# Fitting an antibody to a phage integrase SAM-like domain

The target was a phage integrase SAM-like domain-containing protein from Bacteroidota, and the sequence used may represent a single domain of it. Its site spanned helices and adjoining loops, with a mix of hydrophobic, polar and charged side chains.

Target sequence: MAGTFQKNTLIRYRNIRDLYLQHKTEDIPDTVVLRKYIYPIHAISRTTLNTILNTQIDKELLKFSTNGR

Starting antibody Fv: VH: QVQLVQSGAEVKKPGASVKVSCKASGYTLYYSLINWMRQAPGQGLEWMGWIHKKINYETYADKFQGRVTFTLDTSISTAYMELSRLRSDDTAVYYCARKGREDTDGLHYWGQGTLVTVSS VL: DVVMTQSPLSLPVTLGQPASISCRSSQSLYYPYSGNLLHWYLQKPGQSPQLLIYLVSNRESGVPDRFSGSGSGTDFTLKISRVEAEDVGVYYCMQSFQPPYTFGQGTKLEIK

Predicted complex (target, then binder):
């Protein structure tokens, strides 16, 4: 469930999303990306990864930024 | 045998819109992060943004926000970039690109480029 | 935004001589388990950019071993041990550490 986010949570989500995008290809399933590249750093569940990937992170971060986007 | 083939050159007037296509072969676009770049004549490369269909995620560089839209039609393996309210400084070659199947993070596959000329 | 600064912007080189291109980022490009997210591209005249080096030092398939990359953090270098005629073009570094992804200004390599 997406609700009001804290800025630090969104920054963590952004870091995790960017790490996912760095390693994800159509030949590498999400579960492999999570196990090999995300979990050792951030220790998140697959459910949390799915929440992160479905969060409008950049739009939510604009609520905290004076530089716009 | 991954290949990105873009639509042909376009000449537009200021205020018009342009839609550039990028057809992929050898890969499905549903799981792909498709990047769009442009290069004004004699200038460097500028990232415009990206789209990823599976996670329904797109982002646009600030200077294009509100004027550019990326879409994907996975049934025909084609990505689209539409830029509206064209200005003369939008004259550029537009590229689509994506990373390869290996975990390199670099943009291995590039389209051939589409020249869009905006003349007043 | 991460600013990428290349030097030199123009690089005339005699055939067979070495060439070196510097790329500096405004912040560290290091990401745990992924390394430094810095890549090099060559755009030959009239062509699309092509990937040369990914993740600082890894040559893409088909790239000759006279090309090498090094660096870490904010300071990166592309070297060509002996320049050949087919090396002519514009070289770009690019960061994929965070959006917006940004390129250096380009280094035009020419045979003098």

H: and L: mark the antibody's heavy and light chains, and residues without a prefix belong to the target. Numbering runs sequentially along each chain. All structures and binding outcomes here were computed predictions, and none was measured in an experiment.

Each mutant was compared with the baseline, the best design up to that point. The first baseline was the starting Fv, which could not be placed on the target with confidence.

## 1. H:L33Y and H:W50V

With tyrosine replacing leucine in CDR-H1 and valine replacing tryptophan in CDR-H2, the modelled interface deteriorated. One replacement added an aromatic side chain and the other removed one. Neither design had a reliable pose, so contacts could not explain the result, and the pair was dropped.

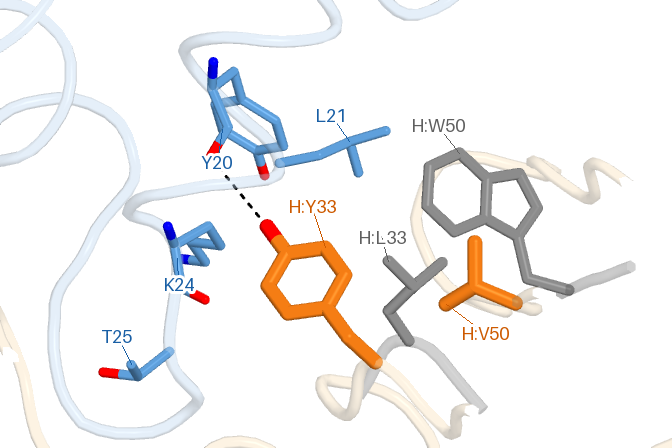
H:L33Y and H:W50V beside target Y20, L21, K24 and T25, with old side chains in gray, new ones in orange and target residues in blue. Throughout, dashed lines are the polar contacts of just the one model drawn; some don't hold up in repeat predictions, and the text doesn't count them.

## 2. L:Y33L

The modelled interface deteriorated when this CDR-L1 tyrosine became leucine. The position gave up its ring and hydroxyl, but the pose was too uncertain, before and after, to say what they had touched. Tyrosine stayed.

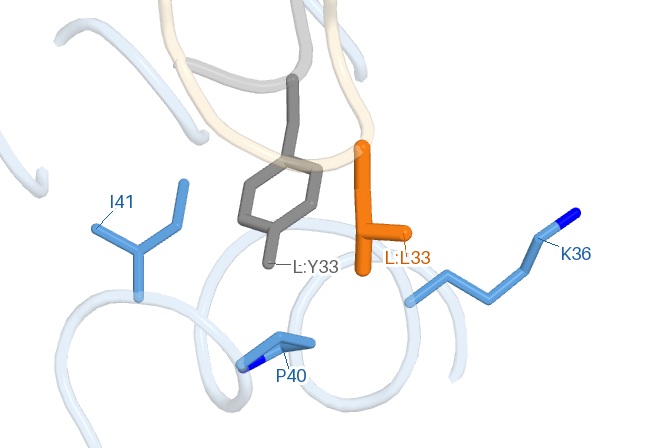
L:Y33L with target K36, P40 and I41.

## 3. H:K99Y

Exchanging a flexible, positive lysine in CDR-H3 for tyrosine made the modelled interface deteriorate. There was still no dependable pose from which to read a cause, and the starting design remained the baseline.

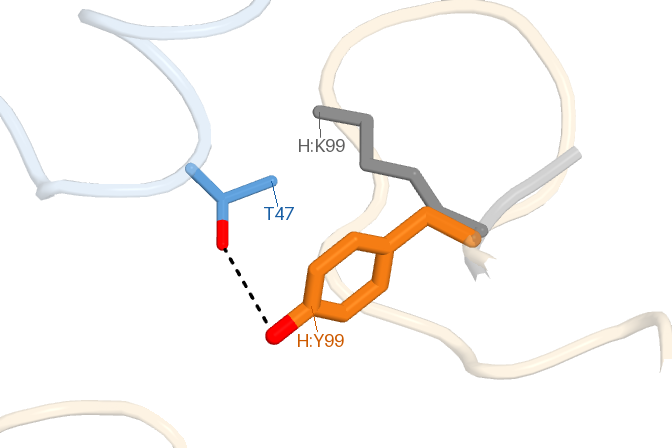
H:K99Y near target T47, with the old binder laid onto the new pose.

## 4. H:H52F

Phenylalanine replaced histidine in CDR-H2, and the modelled interface improved. The antibody now adopted a confident pose, with H:F52 resting against Y20, L21 and K24 of the target.

An aromatic ring, a leucine and the hydrocarbon stem of a lysine offer a largely nonpolar surface, which probably suited phenylalanine better than the more polar histidine. This mutant became the baseline.

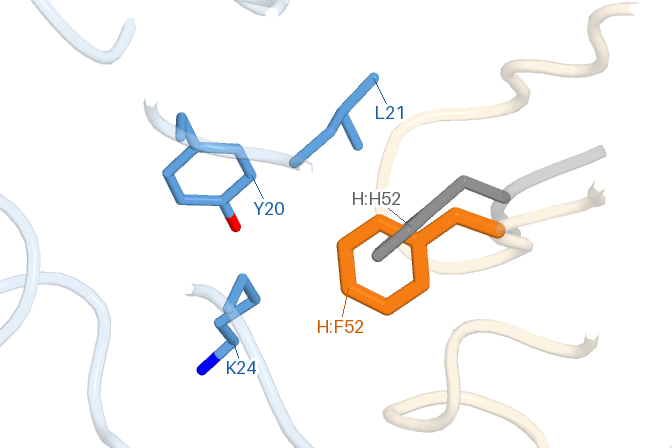
H:H52F with target Y20, L21 and K24.

## 5. L:S96T

Changing serine to threonine in CDR-L3 left the modelled interface essentially unchanged. Both residues hydrogen-bonded to target Q22 through their backbone, a contact that an extra side-chain methyl group need not disturb. The baseline kept serine.

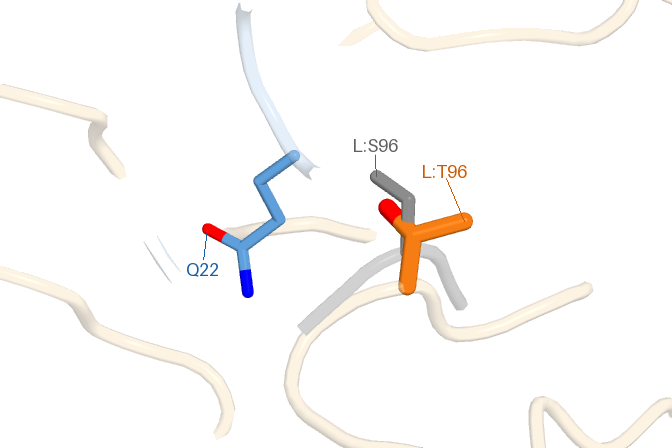
L:S96T beside target Q22.

## 6. H:T28E and H:L33V

These CDR-H1 replacements came together, and the modelled interface deteriorated. H:E28 only grazed target E26, as threonine had, while H:V33 settled against L21, which leucine had scarcely reached.

Elsewhere, H:W50 gained packing against Q22 and H:E102 formed a salt bridge with K36. However, hydrogen bonds from H:K99 to the L21 backbone and from L:S34 to H23 disappeared, and H:K54 approached the similarly charged K24. Those costs may have outweighed the gains, though neither replacement could be singled out. Both were discarded.

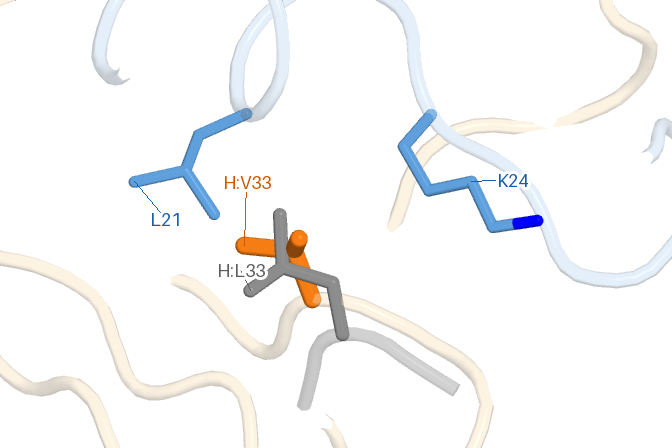
H:L33V with target L21 and K24.

## 7. L:P32L

Leucine took the place of proline in CDR-L1, and the modelled interface deteriorated. Each lay against target I41, so the contacts offered no explanation. Proline restricts the backbone and may have helped hold the loop in shape. It was retained.

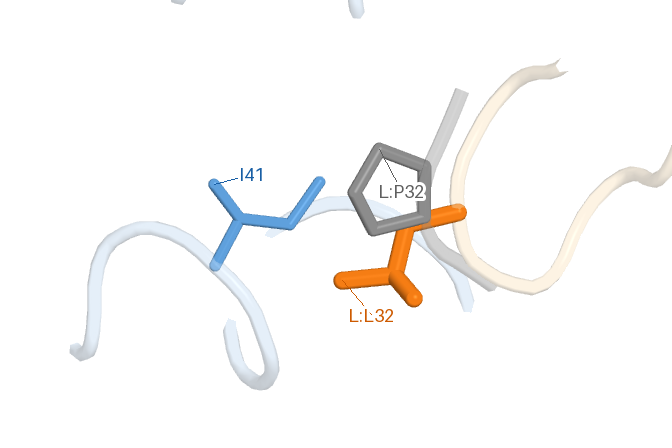
L:P32L beside target I41.

## 8. H:I55Y and H:G100S

The modelled interface improved with tyrosine replacing isoleucine in CDR-H2 and serine replacing glycine in CDR-H3. H:I55 had leaned on L21 and L53. H:Y55 spread across Y20, L53 and N54 and hydrogen-bonded to D30, a good match for a ring with a polar tip. H:S100, like glycine before it, only brushed T25.

H:S32 also gained a hydrogen bond to E26. H:Y57 traded its hydrogen bond with R17 for one to the L53 backbone and packed against that residue, while L:S96 lost its backbone bond to Q22. The contacts suggested tyrosine as the larger contributor, but neither replacement was made alone. Both entered the baseline.

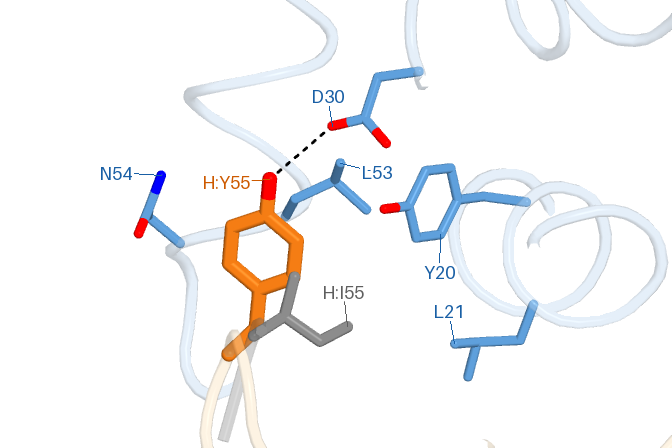
H:I55Y with target Y20, L21, D30, L53 and N54.

## 9. H:F52H

When histidine returned to this CDR-H2 position, the modelled interface deteriorated sharply. Phenylalanine had covered Y20, L21 and K24, whereas histidine made only glancing contact with L21.

The H:S32 hydrogen bond to E26, the H:L33 packing against L21 and the H:K54 salt bridge with D30 also vanished. New backbone bonds from L:S96 and L:F97 to Q22 did not compensate. Like mutant 4, this pointed to a preference for a nonpolar ring, and phenylalanine stayed.

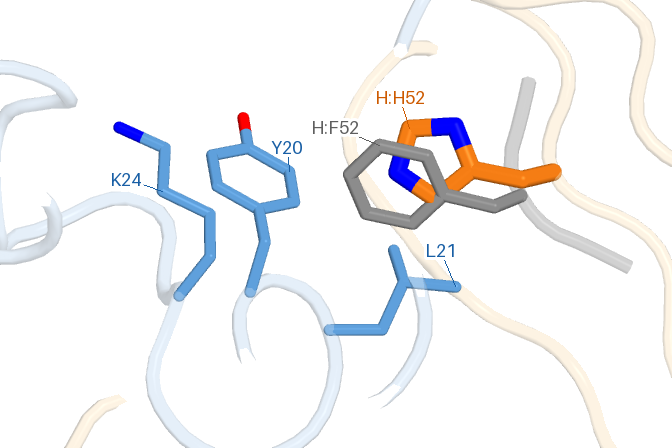
H:F52H with target Y20, L21 and K24.

## 10. H:T59W and L:S34L

Tryptophan in CDR-H2 and leucine in CDR-L1 made the modelled interface deteriorate severely. In the baseline, H:T59 had hydrogen-bonded to D58 and L:S34 to H23. The mutant could no longer be placed reliably at all.

Both replacements exchanged a small hydroxyl-bearing side chain for hydrophobic bulk, so lost bonds and crowding were plausible causes. Their separate effects were unknown, and neither was kept.

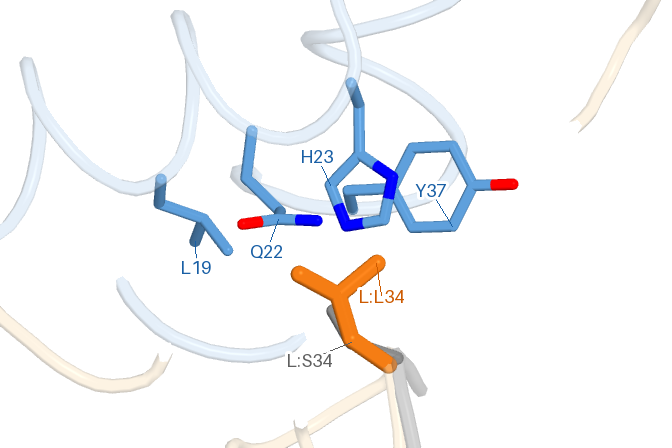
L:S34L with target L19, Q22, H23 and Y37, the mutant laid onto the earlier design's pose.

## 11. H:Y57R

The modelled interface deteriorated markedly after arginine replaced this CDR-H2 tyrosine. H:Y57 had nestled against R17, L21 and L53 and hydrogen-bonded to the L53 backbone. Arginine still touched R17 and L21, but lost L53 and brought its positive charge close to that of R17.

Hydrogen bonds from H:D105 and L:S96 to Q22 were lost too. Charge repulsion and the missing contacts probably both contributed, and the baseline stood.

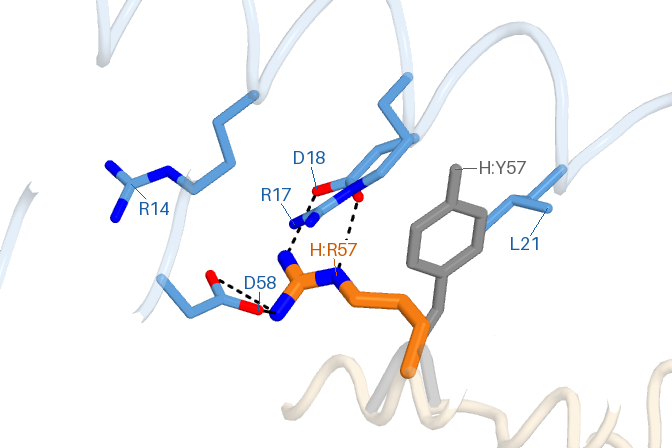
H:Y57R with target R14, R17, D18, L21 and D58, the old binder laid onto the new pose.

## 12. H:D105P

Aspartate gave way to proline in CDR-H3, and the modelled interface improved greatly. Where aspartate had hydrogen-bonded to Q22, proline packed against it. H:D103 gained a salt bridge with K36, and L:S96 recovered its backbone bond to Q22.

The improvement came despite the loss of the H:F52 contact with K24, the H:K54 salt bridge with D30 and the H:K99 bond to the L21 backbone. Proline may have steadied CDR-H3 in a shape that positioned its neighbours better. This mutant became the baseline.

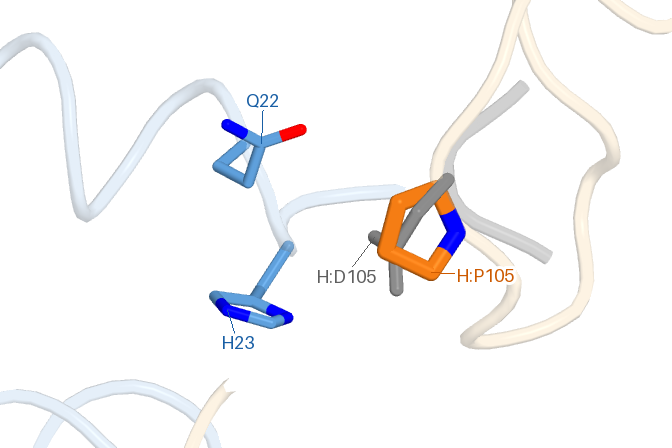
H:D105P with target Q22 and H23.

## 13. H:Y27F

The modelled interface held steady when this CDR-H1 tyrosine became phenylalanine. Either ring only skimmed E26, suggesting that the hydroxyl mattered little. H:S32 lost its hydrogen bond to E26 without an evident penalty. The replacement was not carried forward.

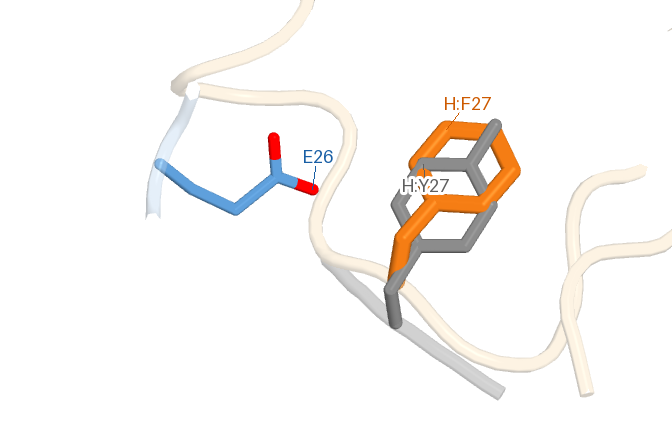
H:Y27F beside target E26.

## 14. H:Y55S and L:S96H

With serine in CDR-H2 and histidine in CDR-L3, the modelled interface deteriorated. H:Y55 had covered Y20, L53 and N54, hydrogen-bonding to D30 and, through its backbone, to Q56. The much shorter serine hardly reached L53 and Q56. L:H96 preserved the hydrogen bonds to Q22 and added packing there.

H:Y57 gained bonds to the backbones of I52 and T55 but lost its packing against L21. Removing the H:Y55 ring seemed the likelier cause, although the pairing left that unproven. Both replacements were dropped.

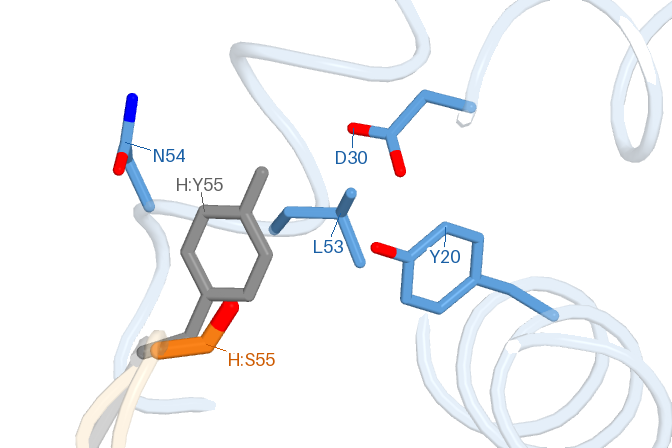
H:Y55S with target Y20, D30, L53 and N54.

## 15. H:Y31H

Histidine in place of this CDR-H1 tyrosine left the modelled interface about the same. Both rings lay against E26, and the loss of the H:R101 salt bridge to that residue had no apparent cost. The baseline kept tyrosine.

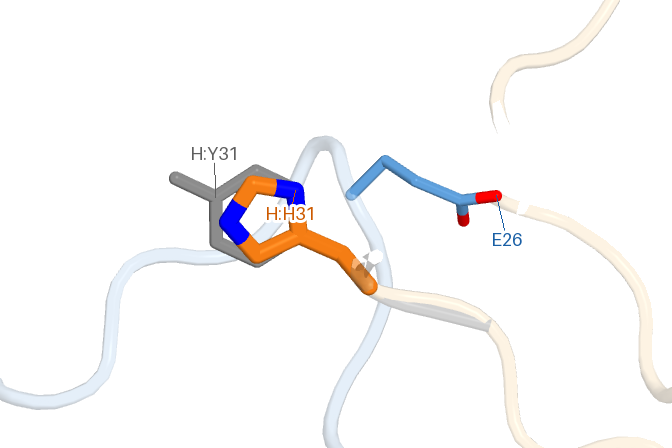
H:Y31H beside target E26.

## What this target wants from a binder

The best design was mutant 12, carrying H:H52F, H:I55Y, H:G100S and H:D105P. Its interface was predicted with confidence and was greatly improved over the start.

Final design: VH: QVQLVQSGAEVKKPGASVKVSCKASGYTLYYSLINWMRQAPGQGLEWMGWIFKKYNYETYADKFQGRVTFTLDTSISTAYMELSRLRSDDTAVYYCARKSREDTPGLHYWGQGTLVTVSS VL: DVVMTQSPLSLPVTLGQPASISCRSSQSLYYPYSGNLLHWYLQKPGQSPQLLIYLVSNRESGVPDRFSGSGSGTDFTLKISRVEAEDVGVYYCMQSFQPPYTFGQGTKLEIK

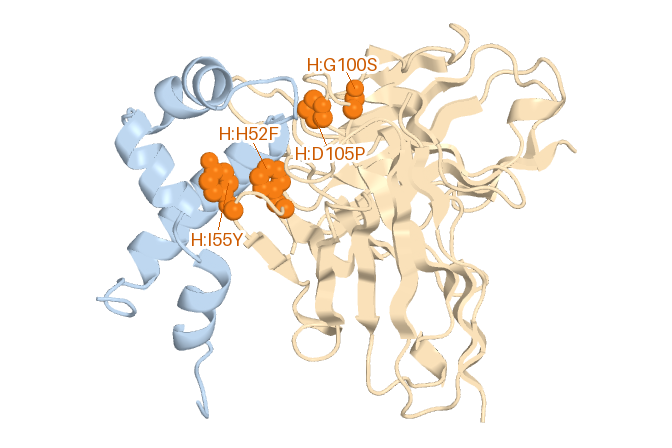
The whole final complex, with the target in pale blue, the binder in pale orange and side chains that differ from the start as orange spheres.

The predictions favored aromatic CDR-H2 side chains over the target's Y20, L21 and L53 patch. That meant a nonpolar ring at H:F52, and tyrosines at H:Y55 and H:Y57 that could both pack and hydrogen-bond. In CDR-H3 they favored proline at H:P105 against Q22, in a loop where H:D103 paired with K36 and where H:R98 and H:R101 met the acidic stretch at E26 and D27.

Around that core, the preferred design kept L:P32 and L:Y33 against I41, along with small hydrogen-bonding residues at H:T59 and L:S34, although those last positions were only changed together. Conservative replacements at H:Y27, H:Y31 and L:S96 made little difference.

The predictions argued against histidine in place of H:F52, a positive charge facing R17, and leucine in place of L:P32 or L:Y33. Less certainly, since the evidence came from paired replacements, they also disfavored shrinking H:Y55 or putting hydrophobic bulk opposite D58 and H23.